Reading the Interface of a Minibinder and a Nucleotidyltransferase

The surface this binder covers is a largely nonpolar stretch of helix, bordered by charged side chains and a short loop, on a nucleotidyltransferase family protein from Mycobacteriales. All structures and outcomes here are computed, with each design judged at its modelled interface, and none is measured.

Target sequence: MGRVTGPQMSDHSVRLLDFLAGHREQVRELARARGADNIRVCGSVAAGAAQDDSDIDLLVDFPGQSAGEQIMNAGGLSVELSEALGVEVDVLVLEFAQANVAESISQGRTVQLTHHDLAIAKKRYAQARDIAQHRTNKENHERLG

Starting binder, 67 residues: SEEDLSEEEIERRIAAYEEAFPFLLPAFENGEGDRYDLYLELATPAKEIFYLSRLLRRKRAARRARR

The two are predicted to dock like this:
Amino acid sequence: MGRVTGPQMSDHSVRLLDFLAGHREQVRELARARGADNIRVCGSVAAGAAQDDSDIDLLVDFPGQSAGEQIMNAGGLSVELSEALGVEVDVLVLEFAQANVAESISQGRTVQLTHHDLAIAKKRYAQARDIAQHRTNKENHERLG
Amino acid sequence: SEEDLSEEEIERRIAAYEEAFPFLLPAFENGEGDRYDLYLELATPAKEIFYLSRLLRRKRAARRARR
Repeated sequence: MGRVTGPQMSDHSVRLLDFLAGHREQVRELARARGADNIRVCGSVAAGAAQDDSDIDLLVDFPGQSAGEQIMNAGGLSVELSEALGVEVDVLVLEFAQANVAESISQGRTVQLTHHDLAIAKKRYAQARDIAQHRTNKENHERLG
Repeated sequence: SEEDLSEEEIERRIAAYEEAFPFLLPAFENGEGDRYDLYLELATPAKEIFYLSRLLRRKRAARRARR
């Protein structure tokens, strides 16, 4: 079923970025309780490619923690955030990231969890969505609502 | 579904996950084998332990509230 089009990808990313902006302080408080800082959105949301079933991926640092502590705290933070926000959240550490995620990060495809950076990312993806939606409507030639 | 598990079964699953860490963590820290595969073998149980622990606390609280 080739039902999905480009506007759907960009639209969901915008919704999740807006959602994260509205919960920014809660995310920061839960992260701080486990010693996390430098919180960045990564993955499909940061790339503007999130689908309806996409998780939110957050990249964090755990300064001063051993590998075992970081693994346990990332796991705990994932669960706590998922429950608090009501959406699936995965917490990642760069040192442990799969190669494709690490590559995306090296190419600058992350969004800092700040009001400024979330707003810029949301605006950029909304513009891309509007362009894609316009092209799709034009190509369909089916115009009755 | 994990929501339907008894408190005893939840406790057994937590204990089983906790038993894995002393053997996998040194291998990961020492660079023995594929680093990402070992990370996954640690990270999945780590998340599950926290999820099950929170579920267990909720079930215990619900049981006590019925008094």

The target's helical stretch runs from Ala67 to Glu83, with Arg34, Asp90 and the segment from Glu95 to Gln98 nearby. The binder meets this surface with two helices. Mutations always refer to the binder, and each design is built on and compared with the current lead, initially the starting sequence.

What does L42T+Y51A do in the second helix? Prediction: The design ranks far worse. Binder Leu42 lies against target Ile71, while Tyr51 only grazes target Val79 and Glu83. Both replacements remove nonpolar surface, but the variant has no reliable placement on the target, so its new contacts are unknown.

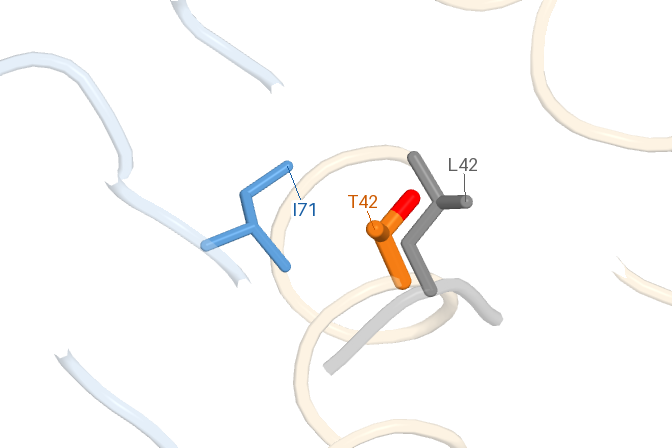
L42T beside target Ile71, with the variant overlaid on the earlier pose; close-ups show old side chains in gray, new ones in orange and target residues in blue. In every panel, a dashed line is a polar contact in that particular model; the discussion ignores those that don't recur across predictions.

How does F28Y+E29Q fare in the first helix? Prediction: Predicted binding is much weaker. Binder Phe28 nestles against target Ala67, Ile71 and Phe96, and Glu29 skims target Ala67 and Gly68. An added hydroxyl may suit that greasy patch poorly, although no dependable complex emerges to show it.

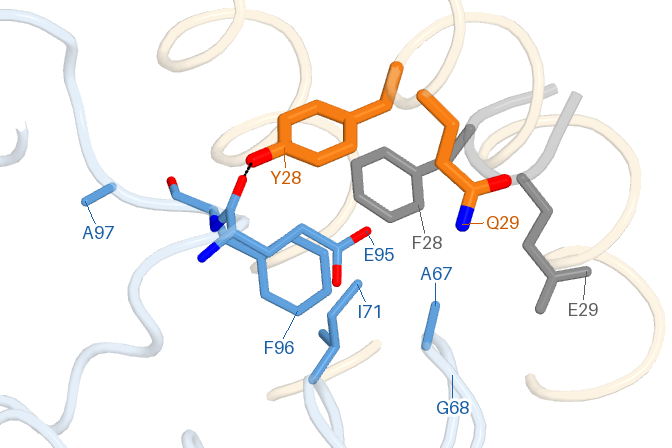
F28Y+E29Q with target Ala67, Gly68, Ile71, Glu95, Phe96 and Ala97.

What follows from F21W+F28V? Prediction: The predicted effect is negative. Binder Phe21 rests on target Met72, where tryptophan needs more room, while valine has less reach than the Phe28 ring. Either could spoil the fit, and the variant's position is uncertain.

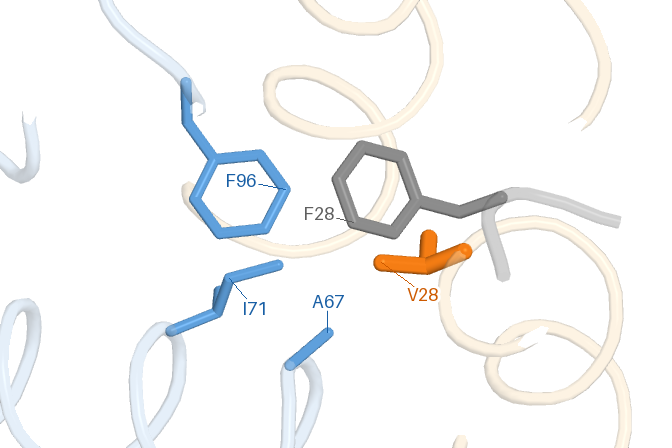
F28V with target Ala67, Ile71 and Phe96.

What about A16G+R35P, one mutation in each helix? Prediction: The pair is predicted to be strongly deleterious. Binder Ala16 has no lasting target contact, but Arg35 forms a salt bridge with target Glu95. Proline removes that charge, and both glycine and proline tend to destabilize helices, which may explain why no convincing pose appears.

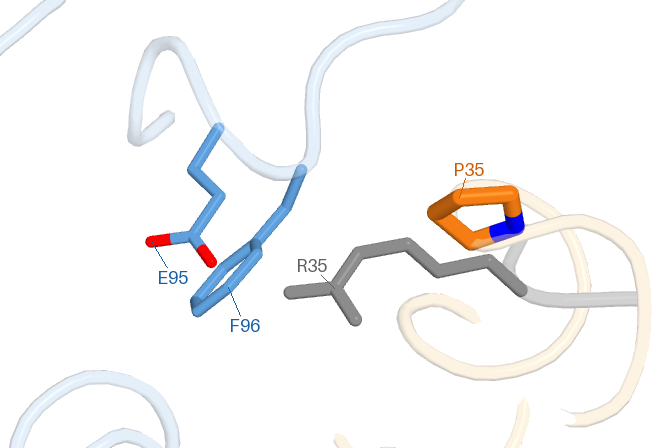
R35P with target Glu95 and Phe96.

Where does Y36E+L42F rank? Prediction: It ranks much worse. Binder Tyr36 leans on target Ala97 and Gln98. Glutamate trades its ring for a negative charge near the target's acidic Glu95, and phenylalanine might crowd target Ile71. The model settles on no trustworthy arrangement.

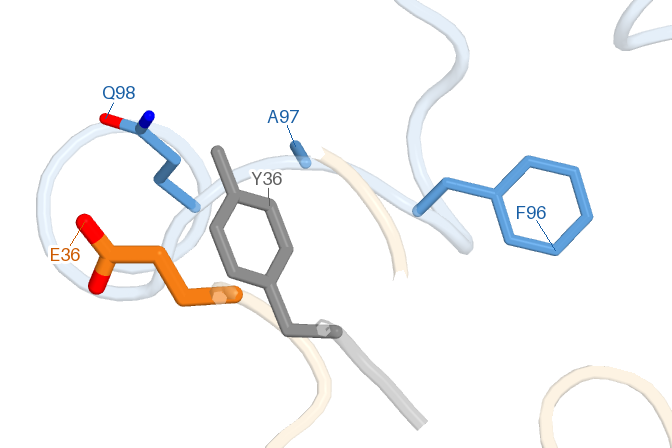
Y36E with target Phe96, Ala97 and Gln98.

What happens with R35S+Y51A? Prediction: The predicted effect is strongly negative, and the docking is unresolved. Serine cannot reproduce the salt bridge to target Glu95. Alanine also removes the ring near target Val79, so the loss cannot be assigned to binder position 35 alone.

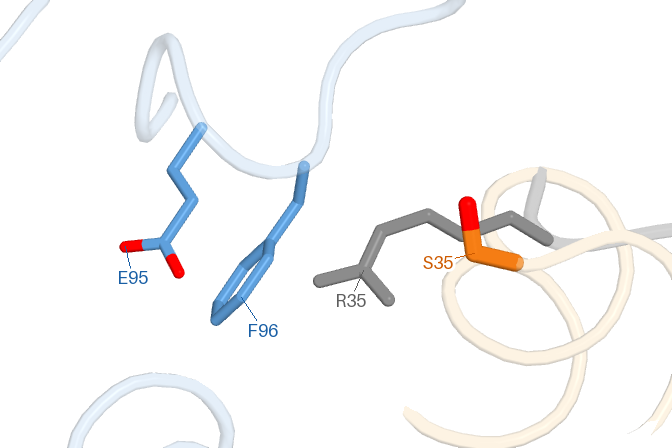
R35S with target Glu95 and Phe96.

How does F28N+Y36K compare? Prediction: Predicted binding is weaker. The binder gives up the rings that meet target Ile71 and Phe96 and the Ala97–Gln98 loop. Polar replacements probably cover these surfaces less well, though the variant cannot be placed with confidence.

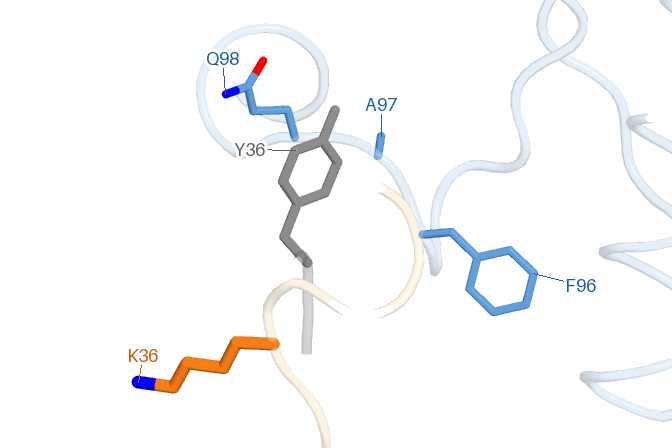
Y36K with target Phe96, Ala97 and Gln98, the variant overlaid on the earlier pose.

What is the effect of E29D+R35P? Prediction: It is predicted to be deleterious. Aspartate shortens a side chain that scarcely reaches target Ala67 and Gly68, and proline again removes the partner of target Glu95. The lost salt bridge is a plausible cause, but the pose is too uncertain to confirm it.

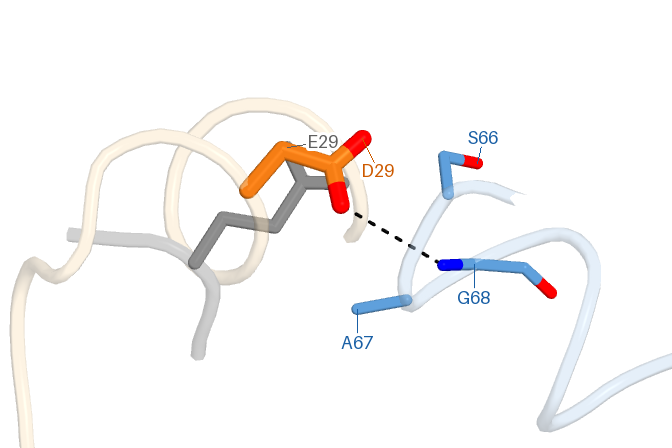
E29D with target Ser66, Ala67 and Gly68.

What comes of F21L+R35Y? Prediction: This design ranks far worse, with no well-defined complex. Leucine offers target Met72 a smaller surface, and tyrosine offers target Glu95 no positive charge. Proline, serine and tyrosine at binder position 35 all lack that charge, though each comes with a second mutation.

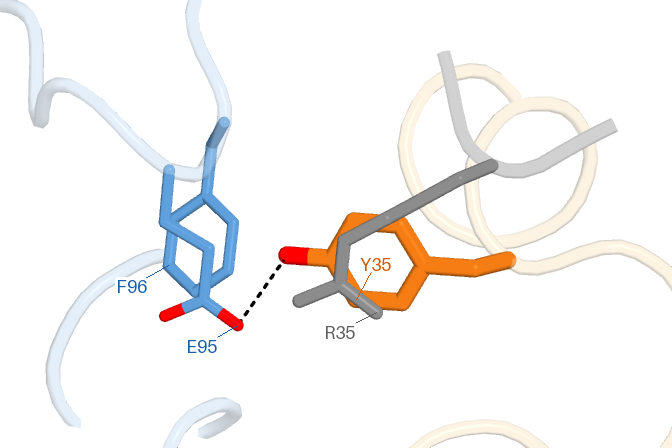
R35Y with target Glu95 and Phe96.

What does Y51D+R54N do further along the second helix? Prediction: Predicted binding weakens. Asparagine gives up binder Arg54's salt bridge to target Glu83, while aspartate brings a negative charge near that same glutamate. Repulsion is possible, but there is no reliable pose to inspect.

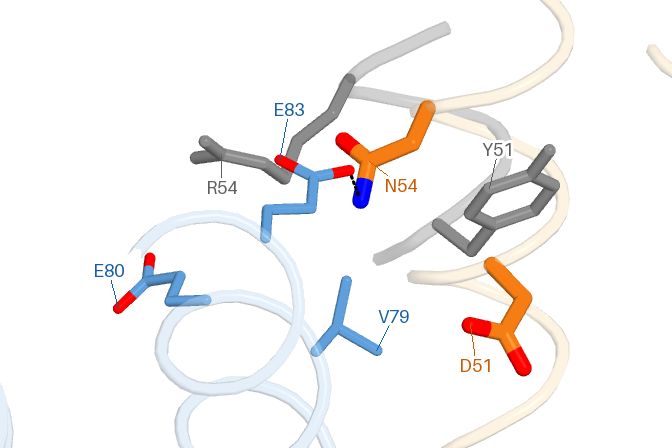
Y51D+R54N with target Val79, Glu80 and Glu83.

How does E19A+P45A fare? Prediction: The design ranks far better and becomes the current lead. Neither binder position contacts the target steadily, before or after, so contacts do not explain the gain. Alanine favors helices, and replacing a proline within the second helix may steady the binding face, although the two mutations are not tested separately. Both carry forward.

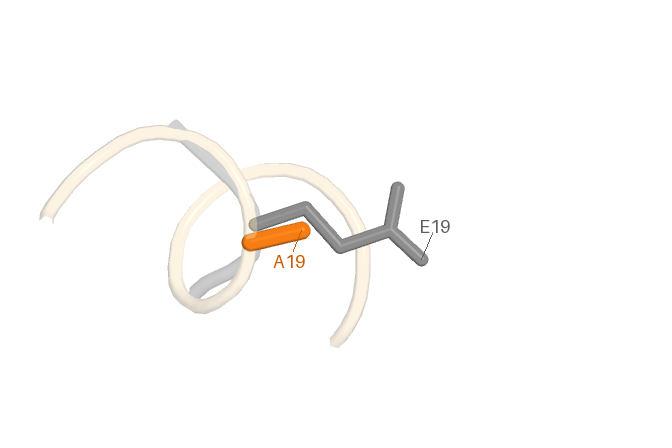
E19A, with no target residue close enough to be drawn.

What follows from F28G+F50Q? Prediction: Predicted binding is far weaker. In the current lead, binder Phe28 meets target Ile71 and Phe96, and Phe50 covers target Arg34, Met72, Gly76 and Val79. Glycine leaves no side chain for the first patch, and glutamine puts a flexible polar one at the second. With the placement in doubt, neither can be singled out.

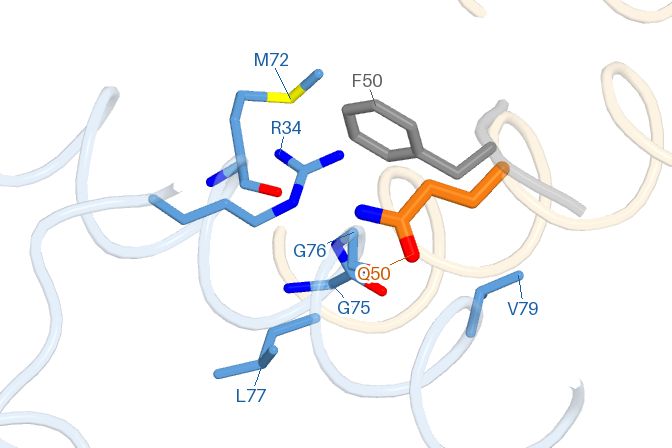
F50Q with target Arg34, Met72, Gly75, Gly76, Leu77 and Val79, the variant overlaid on the earlier pose.

What about Y39R+R54Y? Prediction: The predicted effect is heavily negative. Binder Tyr39 shares target Ile71 and Phe96 with Phe28, and a charged arginine probably suits that nonpolar site poorly. Tyrosine at 54 also forfeits the salt bridge to target Glu83. No credible pose is found.

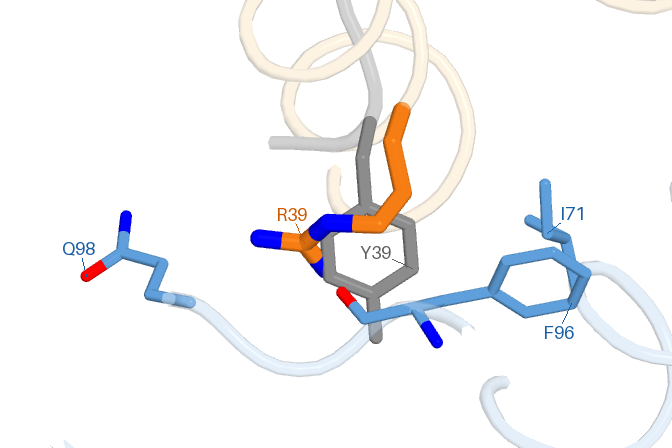
Y39R with target Ile71, Phe96 and Gln98.

Where does F50N+R54A rank? Prediction: It ranks better and takes over as the current lead. Binder Asn50 keeps the old ring's contact with target Gly76 and Val79, and its amide forms hydrogen bonds with target Arg34 and the backbone of Met72. Ala54 loses the salt bridge to target Glu83, but binder Arg58 still pairs with that residue. The new hydrogen bonds plausibly outweigh the loss, though neither mutation is isolated. Both are kept, along with E19A+P45A.

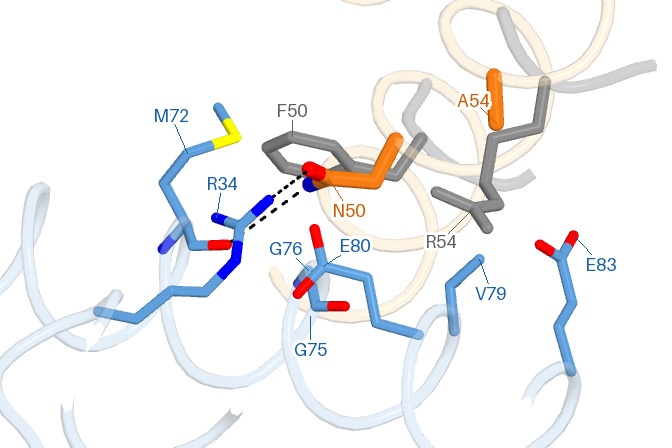
F50N+R54A with target Arg34, Met72, Gly75, Gly76, Val79, Glu80 and Glu83.

What happens with L25Q+N50Y? Prediction: The pair is predicted to be strongly deleterious. Binder Tyr50 still hydrogen-bonds to target Arg34 and covers the surrounding patch, but the bond to the Met72 backbone disappears. Binder Gln25 touches target Gly68 as leucine did, now with a polar side chain, and Glu29 loses contact with target Ala67. Changes on either helix could account for the drop.

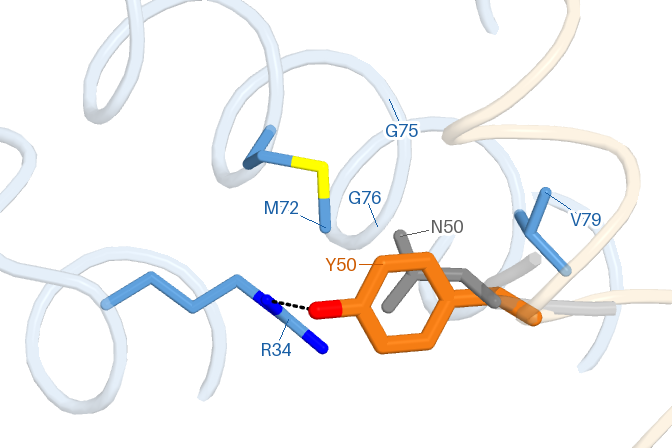
N50Y with target Arg34, Met72, Gly75, Gly76 and Val79.

What does L42T+Y51A do on the current lead? Prediction: It again ranks far worse. This time the contacts can be read: binder Thr42 still meets target Ile71, but Ala51 hardly reaches target Val79, which Tyr51 lies against in the lead. Binder Asn50 gains contact with target Gly75, apparently too little to offset the thinner nonpolar packing.

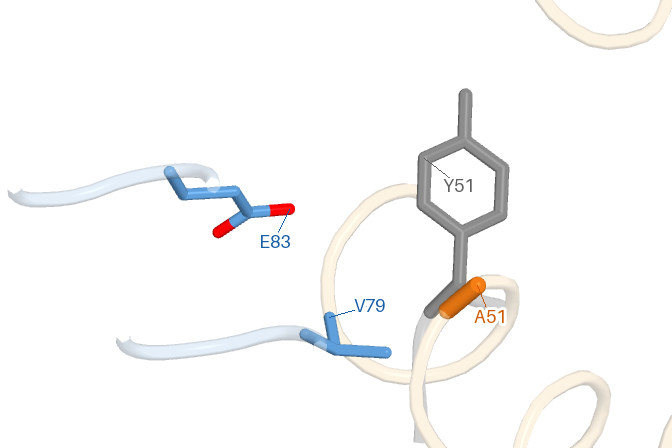
Y51A with target Val79 and Glu83.

How does L25I+E29Q compare? Prediction: Predicted binding is weaker. Binder Ile25 and Gln29 keep the contacts with target Gly68 and Ala67, respectively, and binder Lys47 adds one with target Val79. These contacts leave the decline unexplained; side-chain shape or the lost charge may matter.

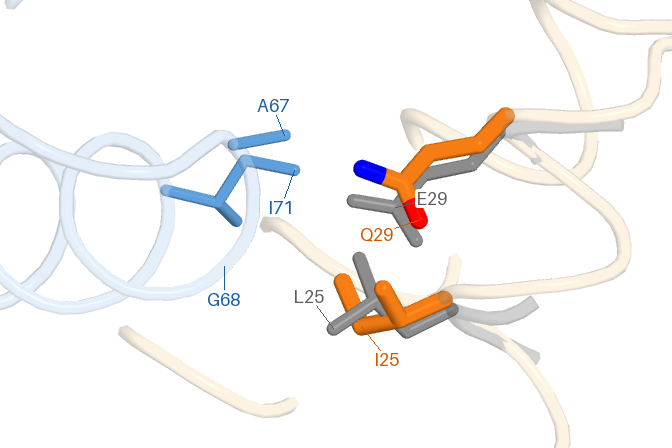
L25I+E29Q with target Ala67, Gly68 and Ile71.

What is the effect of T44A+R64I? Prediction: It is predicted to be roughly neutral, and the current lead stays. Neither binder position has a steady target contact in either design. Elsewhere, binder Leu25 reaches target Ala67, and Tyr39 touches target Val93 and hydrogen-bonds to its backbone, so added contacts need not improve the ranking.

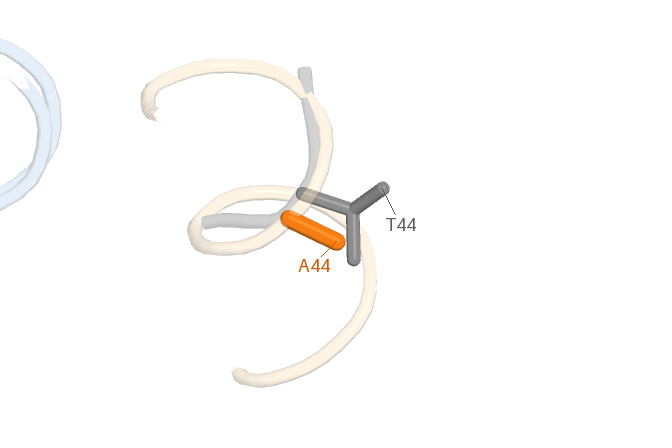
T44A, with no target residue near enough to be drawn.

What comes of L42N+K47Y? Prediction: The design ranks worse. Binder Lys47 lies over target Gly75 and forms a salt bridge with target Asp90, whereas tyrosine meets target Ser78 and Val79 instead. Binder Asn42 presents a polar amide to target Ile71. Binder Asn50 gains target Gly75, but Glu29 and Tyr51 lose target Ala67 and Val79, respectively. The lost charge pair and poorer packing may both contribute.

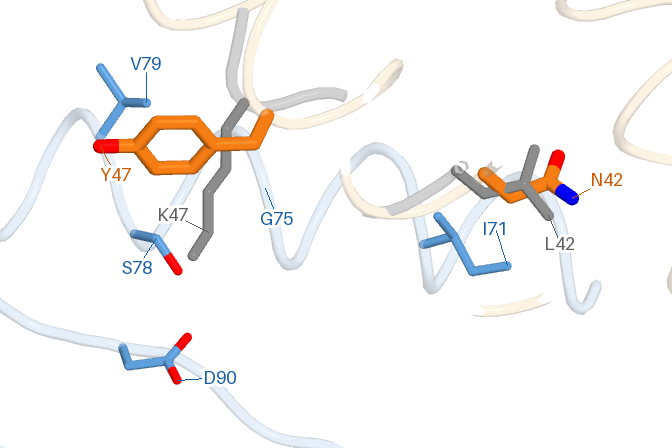
L42N+K47Y with target Ile71, Gly75, Ser78, Val79 and Asp90.

The best design overall carries E19A+P45A+F50N+R54A. It ranks far better than the start, and its interface is predicted with confidence.

Final binder: SEEDLSEEEIERRIAAYEAAFPFLLPAFENGEGDRYDLYLELATAAKEINYLSALLRRKRAARRARR

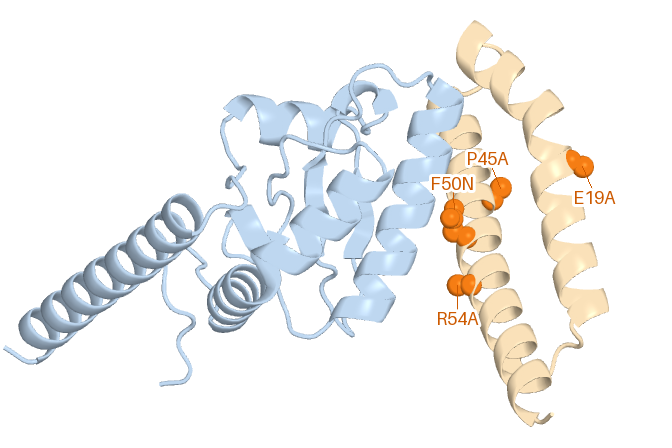
The whole final complex, with the target in pale blue, the binder in pale orange and side chains that differ from the start as orange spheres.

What does this target want from a binder? Since every design changes two residues, preferences at single positions remain inferences. The predictions favor nonpolar cover for target Ile71, Met72 and Phe96, supplied by binder Phe21, Phe28, Tyr39, Leu42 and Ala46. Around that core, they favor keeping binder Leu25 at target Gly68, Glu29 at Ala67, Tyr36 at Gln98 and Tyr51 at Val79.

At the edges, the predictions favor positive charges facing the target's acids: binder Arg35 for Glu95, Lys47 for Asp90 and Arg58 for Glu83. Binder Arg54 can be spared, at least alongside Asn50, whose small amide reaches both target Arg34 and the Met72 backbone. Away from the interface, the alanine pair at binder positions 19 and 45 is favored.

The predictions argue against replacing Phe28, shrinking Tyr51, putting polar or charged side chains into the nonpolar core, removing the charge at binder position 35 or 47, and introducing proline or glycine into the helices.